# Tuning a helical minibinder against a fungal acyl carrier protein

The starting design was a 74-residue minibinder that laid two helices against an acyl carrier protein from Basidiomycota. All structures and binding effects described here were computed rather than measured.

Target sequence: MVAALRSAVSSLVRARAPLAIARQATPVARAAIVTPRFAPVRFYAASAGLSKSDIETRIVDVLKTFEKVDPSKVSAASSFTTDLGLDSLDAVEVVMAIEEEFTIEIPDEEADNITTVQQAIDYIAKTPEAV

Starting binder: MEELIREYLRTERIIRRLMGIMERLIRGMAGVRSREERRRMEAEVKRKLREIDRHIEELILRLMEIEEEIERHQ

Backbone model:
Amino acid sequence: MVAALRSAVSSLVRARAPLAIARQATPVARAAIVTPRFAPVRFYAASAGLSKSDIETRIVDVLKTFEKVDPSKVSAASSFTTDLGLDSLDAVEVVMAIEEEFTIEIPDEEADNITTVQQAIDYIAKTPEAV
Amino acid sequence: MEELIREYLRTERIIRRLMGIMERLIRGMAGVRSREERRRMEAEVKRKLREIDRHIEELILRLMEIEEEIERHQ
């Protein structure tokens, strides 16, 4: 049963994945915007504005926006599901909210490994494009 | 229109990540050697898989609704 359901879900999602609708009608003109914002390595390395303390504070604030989350239980050691009581969907949404907070996209393989607040902090700290 | 496409892509990412969690849960059971520990873990994993399956079903229905809405705006 579960295996058949997973196969059906995967097929449904993949059958619709090449929607031409994702043809970015607003081309955002990313090629035209690149030049001055293309950050030299030095610029990112020197932008120590994302200390782990600042990252932790912002992640904690994101978690506090979730209705199910008890703010008093949020700490760097907290596991999203076991310590904060979030179900699997909530945990995925937390990671995606963190992506939105720091304006990044975490690859699925890396997101799969982020299950605690500390793990999210560590990922953001090593990500040069995080803002 | 752009918002509908963004919601579609976001929903698809959620489904993909939920499927990854299911795969990890099943794989984690293969490593358990204790028969008693496996029995306890088996019940918990089964419960989580049903929870995730229900979420995925709901999200697929949401994807279909978004696709219909996008087609109506063309």
């Amino acid at each position: 049963m579960v295996a058949a359901l997973r196969s059906a879900v995967s097929s449904l999602v993949r059958a619709r994945a090449p929607l031409a609708i994702a043809r970015q009608a607003t081309p955002v003109a990313r090629a035209a915007i690149v030049t001055p914002r293309f950050a030299p390595v030095r610029f990112y390395a020197a932008s120590a504005g994302l200390s782990k303390s600042d990252i932790e504070t912002r992640i904690v604030d994101v978690l506090k926006t979730f209705e199910k989350v008890d703010p008093s239980k949020v700490s760097a050691a907290s596991s999203f599901t076991t310590d904060l009581g979030l179900d699997s969907l909530d945990a995925v949404e937390v990671v995606m909210a963190i992506e939105e907070e720091f304006t990044i996209e975490i690859p699925d393989e890396e997101a799969d490994n982020i299950t605690t607040v500390q793990q999210a902090i560590d990922y953001i700290a090593k990500t040069p494009e995080a803002v | 229109m752009e918002e509908l496409i963004r919601e579609y892509l976001r929903t698809e990412r959620i489904i993909r990540r939920l499927m990854g969690i299911m795969e990890r849960l099943i794989r984690g059971m293969a490593g358990v050697r204790s028969r008693e520990e496996r029995r306890r873990m088996e019940a918990e994993v089964k419960r989580k898989l049903r929870e995730i399956d229900r979420h995925i079903e709901e999200l697929i229905l949401r994807l279909m609704e978004i696709e219909e809405e996008i087609e109506r705006h063309q």

On the binder's first helix, Ile14 and Leu18 covered a patch formed by target Ser88, Leu89, Val92 and Met96, while arginines paired with target Glu99, Glu100, Asp108 and Asp112. The second helix ran past target Asp87 and touched the target's N-terminal region. Each mutant was built from and compared with the reference, meaning the best design so far.

## 1. Glu51Arg

Binder Glu51, on the second helix, lay against the like-charged target Asp87 and hydrogen-bonded to the backbone of target Ser88. Predicted affinity after Glu51Arg was reduced. The arginine formed a salt bridge with Asp87 but gave up the backbone bond, which may have been worth more in this pose.

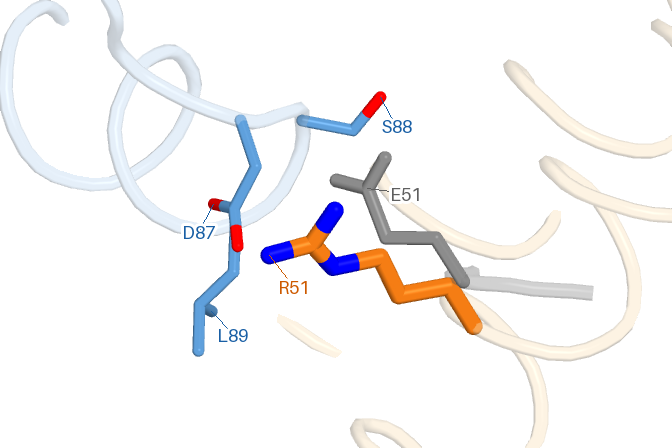
Glu51Arg beside target Asp87, Ser88 and Leu89, with the old side chain gray, the new one orange and target residues blue. Each close-up shows one of several predicted models, with close polar atoms joined by dashes; the text counts only contacts that most of the models share.

## 2. Arg10Phe

On the first helix, binder Arg10 rested on target Met96 and paired with target Glu100. Arg10Phe was flagged as probably looser than the reference. The ring kept the Met96 contact, but the salt bridge disappeared, suggesting that packing alone could not replace charge here.

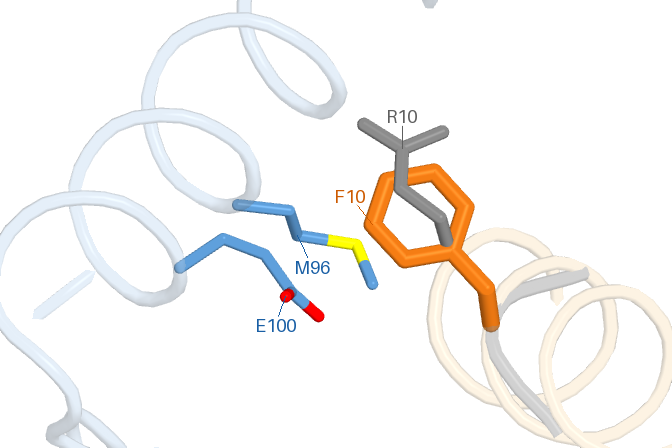
Arg10Phe near target Met96 and Glu100, with the old binder laid onto the new pose.

## 3. Gly20Lys

Binder Gly20, on the first helix, only grazed target Asp112. With Gly20Lys, predicted affinity climbed, and this mutant became the reference. The lysine lay against target Asp108, probably helping by adding both contact surface and positive charge beside an acidic patch.

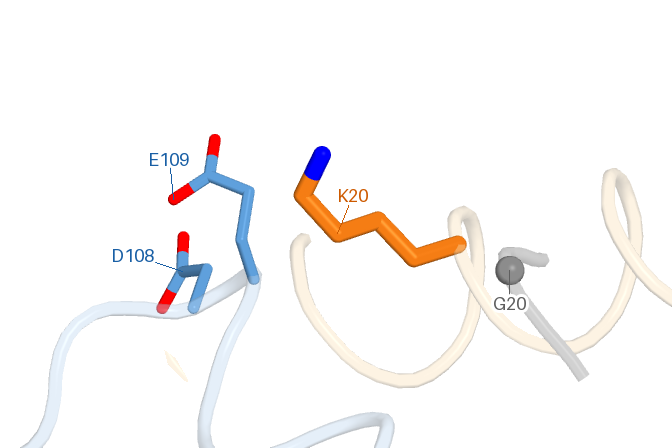
Gly20Lys with target Asp108 and Glu109.

## 4. Glu51Arg

In the Lys20 reference, binder Glu51 still touched target Asp87 and bonded to the backbone of target Ser88. Computed affinity after Glu51Arg was greatly reduced. Arg51 paired with Asp87 and touched target Leu89, but approached the positive target Lys68. Repulsion there, with the loss of the backbone bond and of packing on target Ser88 and Val92, plausibly outweighed the new pair.

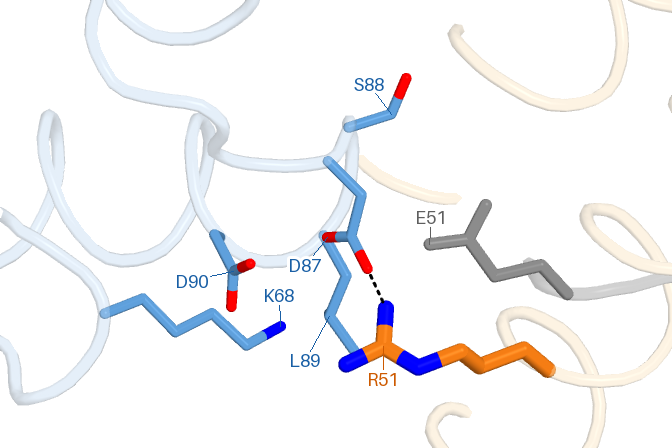
Glu51Arg among target Lys68, Asp87, Ser88, Leu89 and Asp90.

## 5. Ile52Ser

Binder Ile52, on the second helix, leaned on target Ser88. The prediction marked Ile52Ser as probably looser than the reference. The new serine hydrogen-bonded to Ser88, but the binder shifted and its Glu51 lost the bond to that residue's backbone. The polar contact apparently did not repay the lost bulk and positioning.

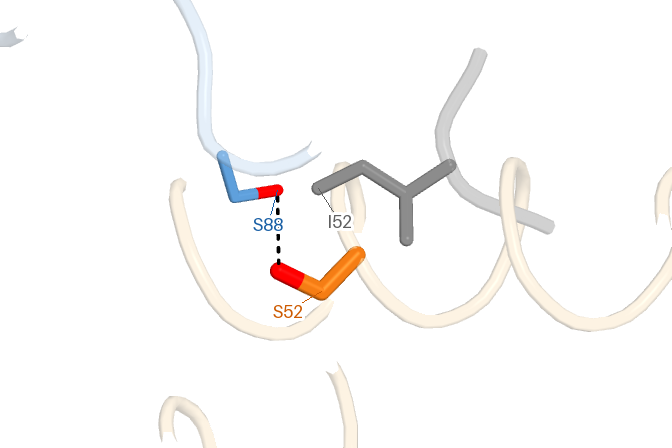
Ile52Ser beside target Ser88.

## 6. Lys48Gln/Glu51Arg/Asp53Glu

On the binder's second helix, Lys48 had no stable partner, Glu51 met target Asp87 and Ser88, and Asp53 brushed target Val9. With these changes, modelled affinity fell sharply. Gln48 hardly reached Ser88, and Glu53 only skimmed target Leu5 and Val9. Arg51 again paired with Asp87 close to target Lys68, a possible liability, although the changes cannot be weighed separately.

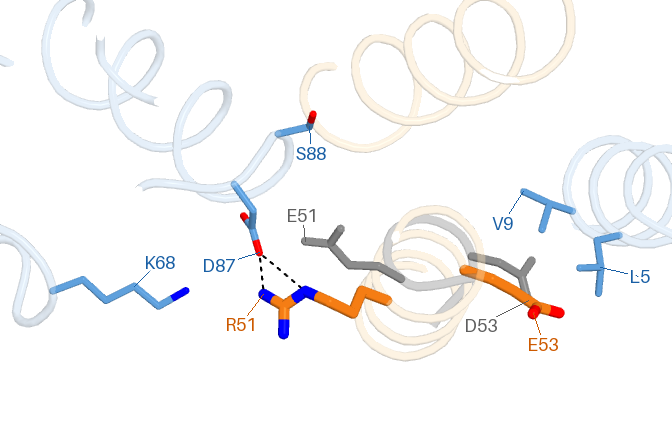
Glu51Arg and Asp53Glu with target Leu5, Val9, Lys68, Asp87 and Ser88.

## 7. Leu18Ile/Met19Arg/Glu51Asp

Binder Leu18 covered target Ser88, Leu89 and Val92, Met19 lay on target Val9 and Val13, and Glu51 held the Ser88 backbone. Expected affinity after the three changes was much reduced. In a shifted pose, Ile18 kept only Leu89, Arg19 bonded to the backbone of target Arg16, and Asp51 merely grazed Leu89. Thinner hydrophobic packing probably contributed.

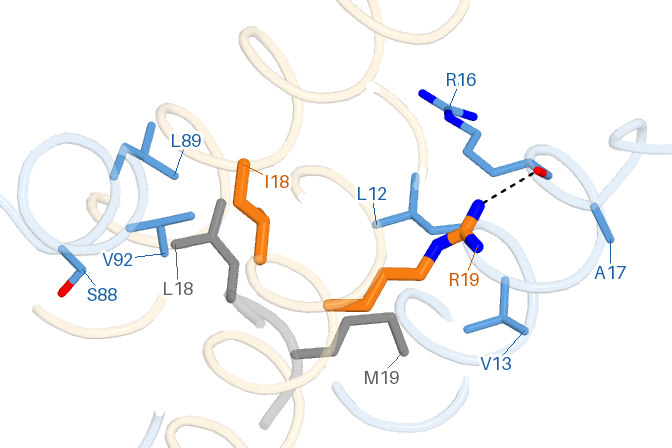
Met19Arg and Leu18Ile with target Val13, Arg16, Ser88, Leu89 and Val92.

## 8. Ile15Thr/Arg17Leu/Glu67Pro

Binder Arg17 paired with target Glu99 and Asp108, bonded to the target's Ile106 backbone and touched its Val92 and Ala111. Binder Ile15 brushed target Val13, and Glu67 engaged target Arg16 and Leu19. This mutant was flagged as probably far looser than the reference. No reliable pose emerged. Leucine cannot reproduce arginine's polar network and proline disrupts helices, so either could have contributed.

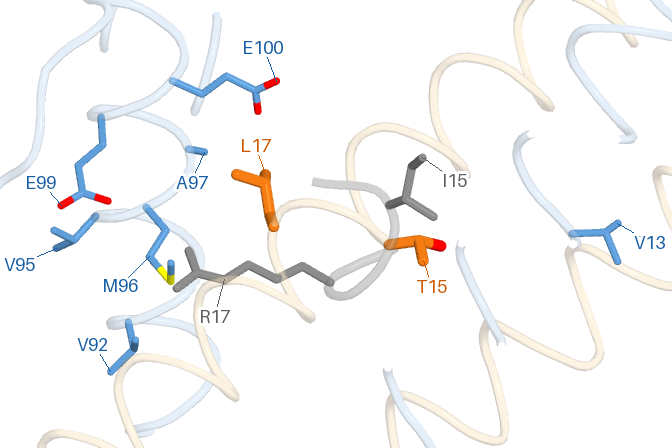
Arg17Leu and Ile15Thr with target Val13, Val92, Met96 and Glu99.

## 9. Glu51Arg/Ile56Thr/Ile70Leu

Along the binder's second helix, Glu51 met target Asp87 and Ser88, Ile56 grazed target Val9, and Ile70 had no lasting contact. Where these changes were made, predicted affinity dropped steeply. The binder could not be placed with confidence, so contacts offer no explanation.

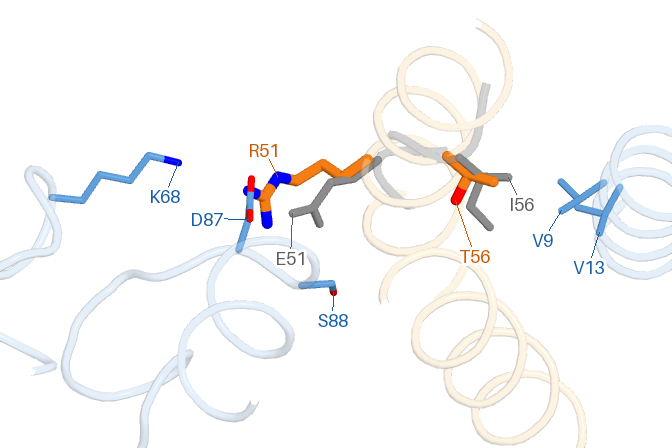
Glu51Arg and Ile56Thr laid onto the earlier design's pose, near target Val9, Val13, Lys68, Asp87 and Ser88.

## 10. Ile21Ala/Lys48Gln/Glu51Arg

Binder Ile21, on the first helix, lightly touched target Ser88, Val92 and Asp112. Binder Lys48 lacked a steady partner, and Glu51 held the Ser88 backbone beside target Asp87. Predicted affinity after these changes was improved, and all three joined Lys20 in the new reference.

The binder shifted. Its Gln48 lay against Asp87 and hydrogen-bonded to both the side chain and backbone of Ser88, while Arg51 bridged target Asp87 and Asp90 and rested on target Leu89. Binder Arg47 also reached Asp87, and binder Leu25 met Ser88, though some first-helix packing was lost.

Mutant 6 had also carried Gln48 and Arg51, but with Ile21 and Glu53. Perhaps the smaller Ala21 allowed a pose in which glutamine took over the backbone bond, although keeping Asp53 may also have mattered.

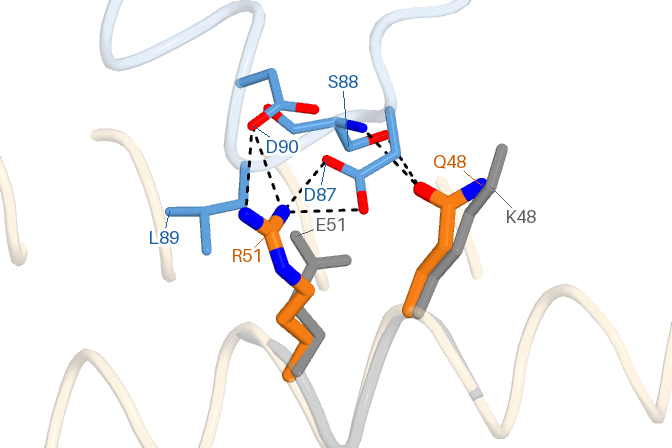
Glu51Arg and Lys48Gln with target Asp87, Ser88, Leu89 and Asp90, the old binder laid onto the new pose.

## 11. Lys20Arg

Binder Lys20 now only skimmed target Asp108 and Asp112. Lys20Arg was predicted to be probably indistinguishable from the reference and was not kept. Arginine pressed against Asp108 and formed a salt bridge with Asp112. Such pairs may gain little when water competes for the charges.

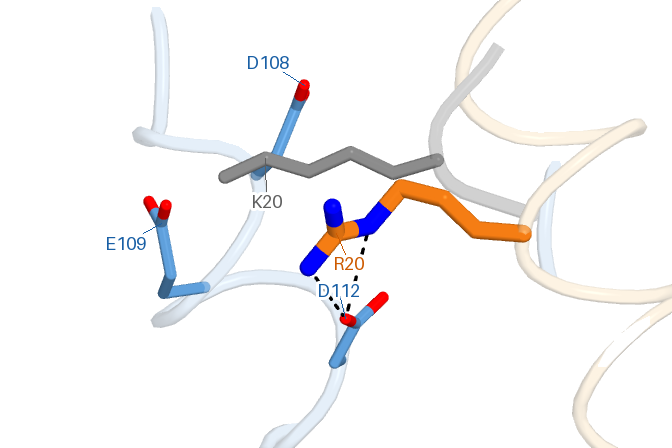
Lys20Arg with target Asp108, Glu109 and Asp112.

## 12. Tyr8Val/Val45Phe/Ile60Glu

Binder Tyr8 had no stable contact, Val45 brushed target Leu5, and Ile60 lay against target Arg16. With these changes, computed affinity fell a long way. Val8 stayed unengaged, Phe45 packed against Leu5, and Glu60 paired with Arg16. However, the binder moved and lost contacts with target Asp87 and Ser88, which may have cost more than the local gains.

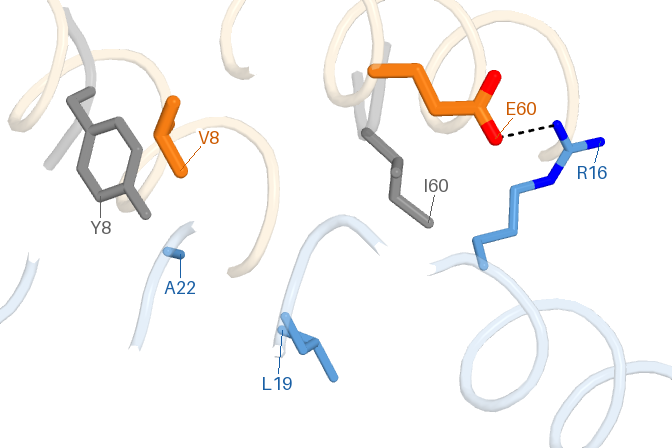
Ile60Glu and Tyr8Val with target Arg16, Leu19 and Ala22.

## 13. Tyr8Glu/Arg13Leu/Ile52Val

Binder Arg13 paired with target Glu99 and Glu105, Ile52 grazed target Ser88 and Leu89, and Tyr8 had no regular partner. Modelled affinity after these changes was greatly reduced. The pose shifted, with Leu13 on target Met96, Val52 just reaching Leu89, and Glu8 unengaged. Losing the Arg13 salt bridges is a plausible cause, though it was not tested alone.

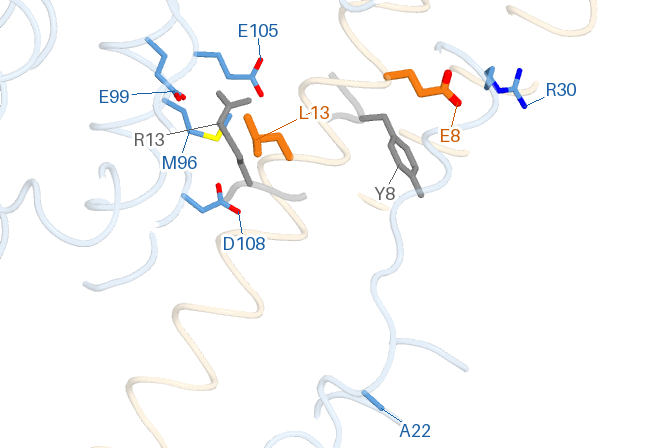
Arg13Leu and Tyr8Glu with target Ala22, Arg30, Met96, Glu99 and Glu105.

## 14. Met29Leu/Arg51Glu/His55Ala

Binder Arg51 bridged target Asp87 and Asp90, His55 bonded to target Glu93, and both touched target Leu89. Binder Met29 made no steady contact. This mutant was flagged as probably looser than the reference. In a shifted pose, Leu29 remained unengaged and Ala55 kept only Leu89. Glu51 faced Asp87 with a like charge, so attraction had probably turned into repulsion.

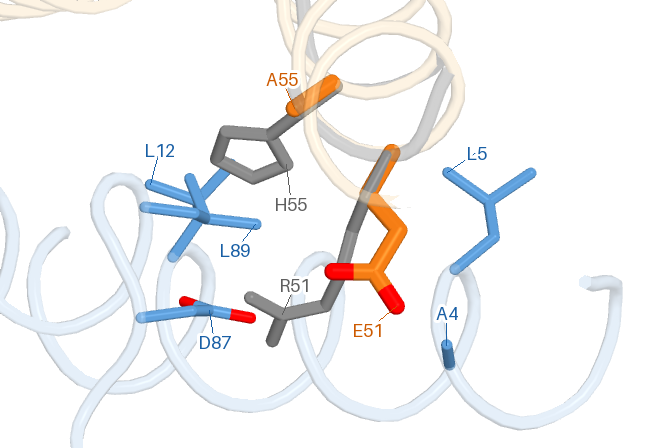
Arg51Glu and His55Ala with target residues including Asp87 and Leu89, the old binder laid onto the new pose.

## 15. Val32Met

Binder Val32 sat in a loop without a consistent target contact. With Val32Met, predicted affinity was essentially preserved, and the reference stayed. Methionine found no partner either, which probably explains the lack of effect.

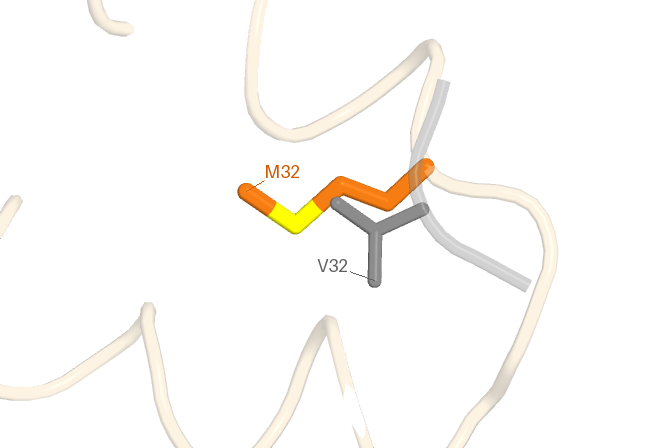
Val32Met, with the old binder laid onto the new pose and no target residue close enough to draw.

## 16. Arg51Glu/Ile52Ala/His55Asn

Binder Arg51 paired with target Asp87 and Asp90, Ile52 brushed target Ser88 and Leu89, and His55 met target Leu89 and Glu93. Expected affinity after these changes was much reduced. Glu51 pressed against Asp87, Ala52 lost touch with the target, and Asn55 retained Leu89. The binder shifted, regaining some first-helix packing but losing salt bridges from its Arg13 and Arg47. Repulsion and lost bulk may have acted together.

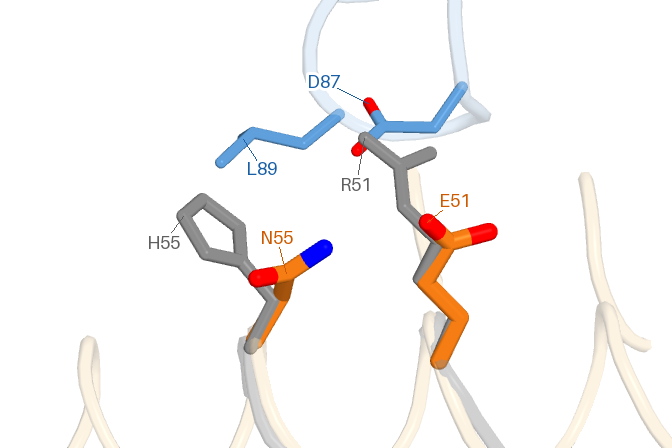
Arg51Glu and His55Asn with target Asp87 and Leu89, the old binder laid onto the new pose.

## 17. Ile56Trp

Binder Ile56, on the second helix, rested against target Arg16. The prediction marked Ile56Trp as probably far looser than the reference. Tryptophan scarcely touched Arg16, and binder Leu25, Arg47 and Gln48 lost contacts around target Asp87 and Ser88. The bulky ring apparently could not be accommodated without moving the binder.

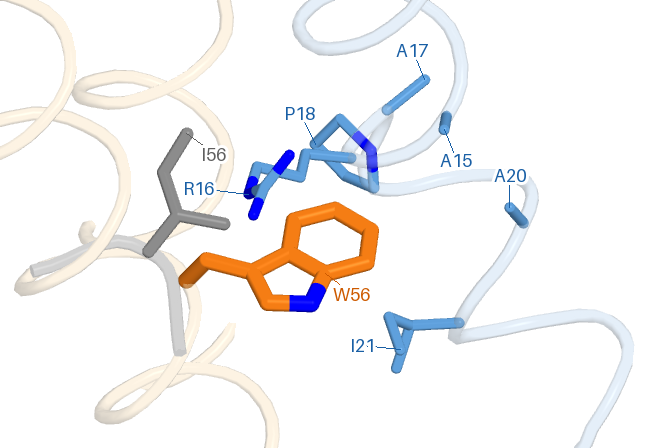
Ile56Trp near target Ala15, Arg16, Ala17 and Pro18, with the old binder laid onto the new pose.

## 18. His55Ala

Binder His55 lay on target Leu89 and hydrogen-bonded to target Glu93. With His55Ala alone, computed affinity was roughly preserved, and histidine was retained. The pose shifted and alanine kept only the Leu89 contact, so the hydrogen bond appeared dispensable. This also points to Arg51Glu as the likelier cause of the decline in mutant 14.

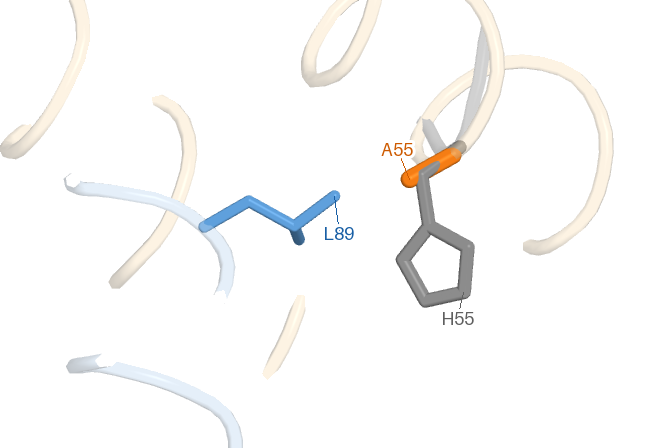
His55Ala beside target Leu89, with the old binder laid onto the new pose.

## The final design and what this target favors

The best design was mutant 10, carrying Gly20Lys/Ile21Ala/Lys48Gln/Glu51Arg. It was predicted to bind far better than the start, with a confidently modelled interface.

Final binder: MEELIREYLRTERIIRRLMKAMERLIRGMAGVRSREERRRMEAEVKRQLRRIDRHIEELILRLMEIEEEIERHQ

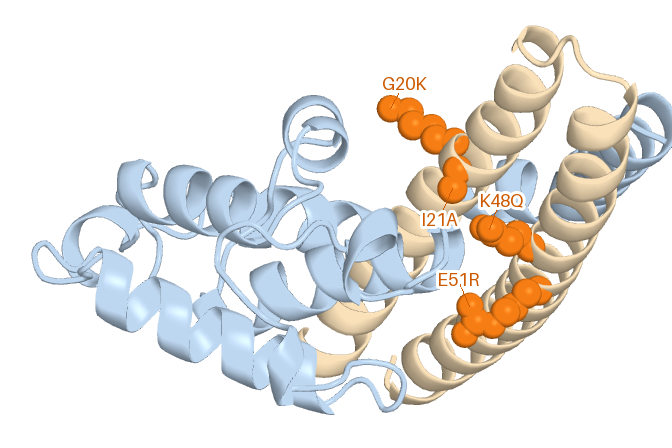
The final complex, with the target pale blue, the binder pale orange and side chains that differ from the start as orange spheres.

The predictions favor a hydrophobic center bordered by positive charge. On the binder's first helix, Ile14 and Leu18 cover target Leu89, Val92 and Met96, while arginines at 10, 13, 16, 17 and 24 meet the surrounding acids. Either lysine or arginine suits position 20.

On the second helix, they favor a hydrogen bond to the backbone of target Ser88 together with positive charge facing target Asp87 and Asp90. Binder Gln48, Arg47 and Arg51 supplied these, but Arg51 was favored only in the company of Ala21, Gln48 and Asp53, so those residues are best treated as a set. Binder positions 32 and 55 each tolerated a substitution.

The predictions argue against replacing the first-helix interface arginines with hydrophobic residues, shrinking Ile52, placing tryptophan at 56, or returning an acid to 51 once that set is in place. Above all, they favor judging each new contact by what it displaces elsewhere.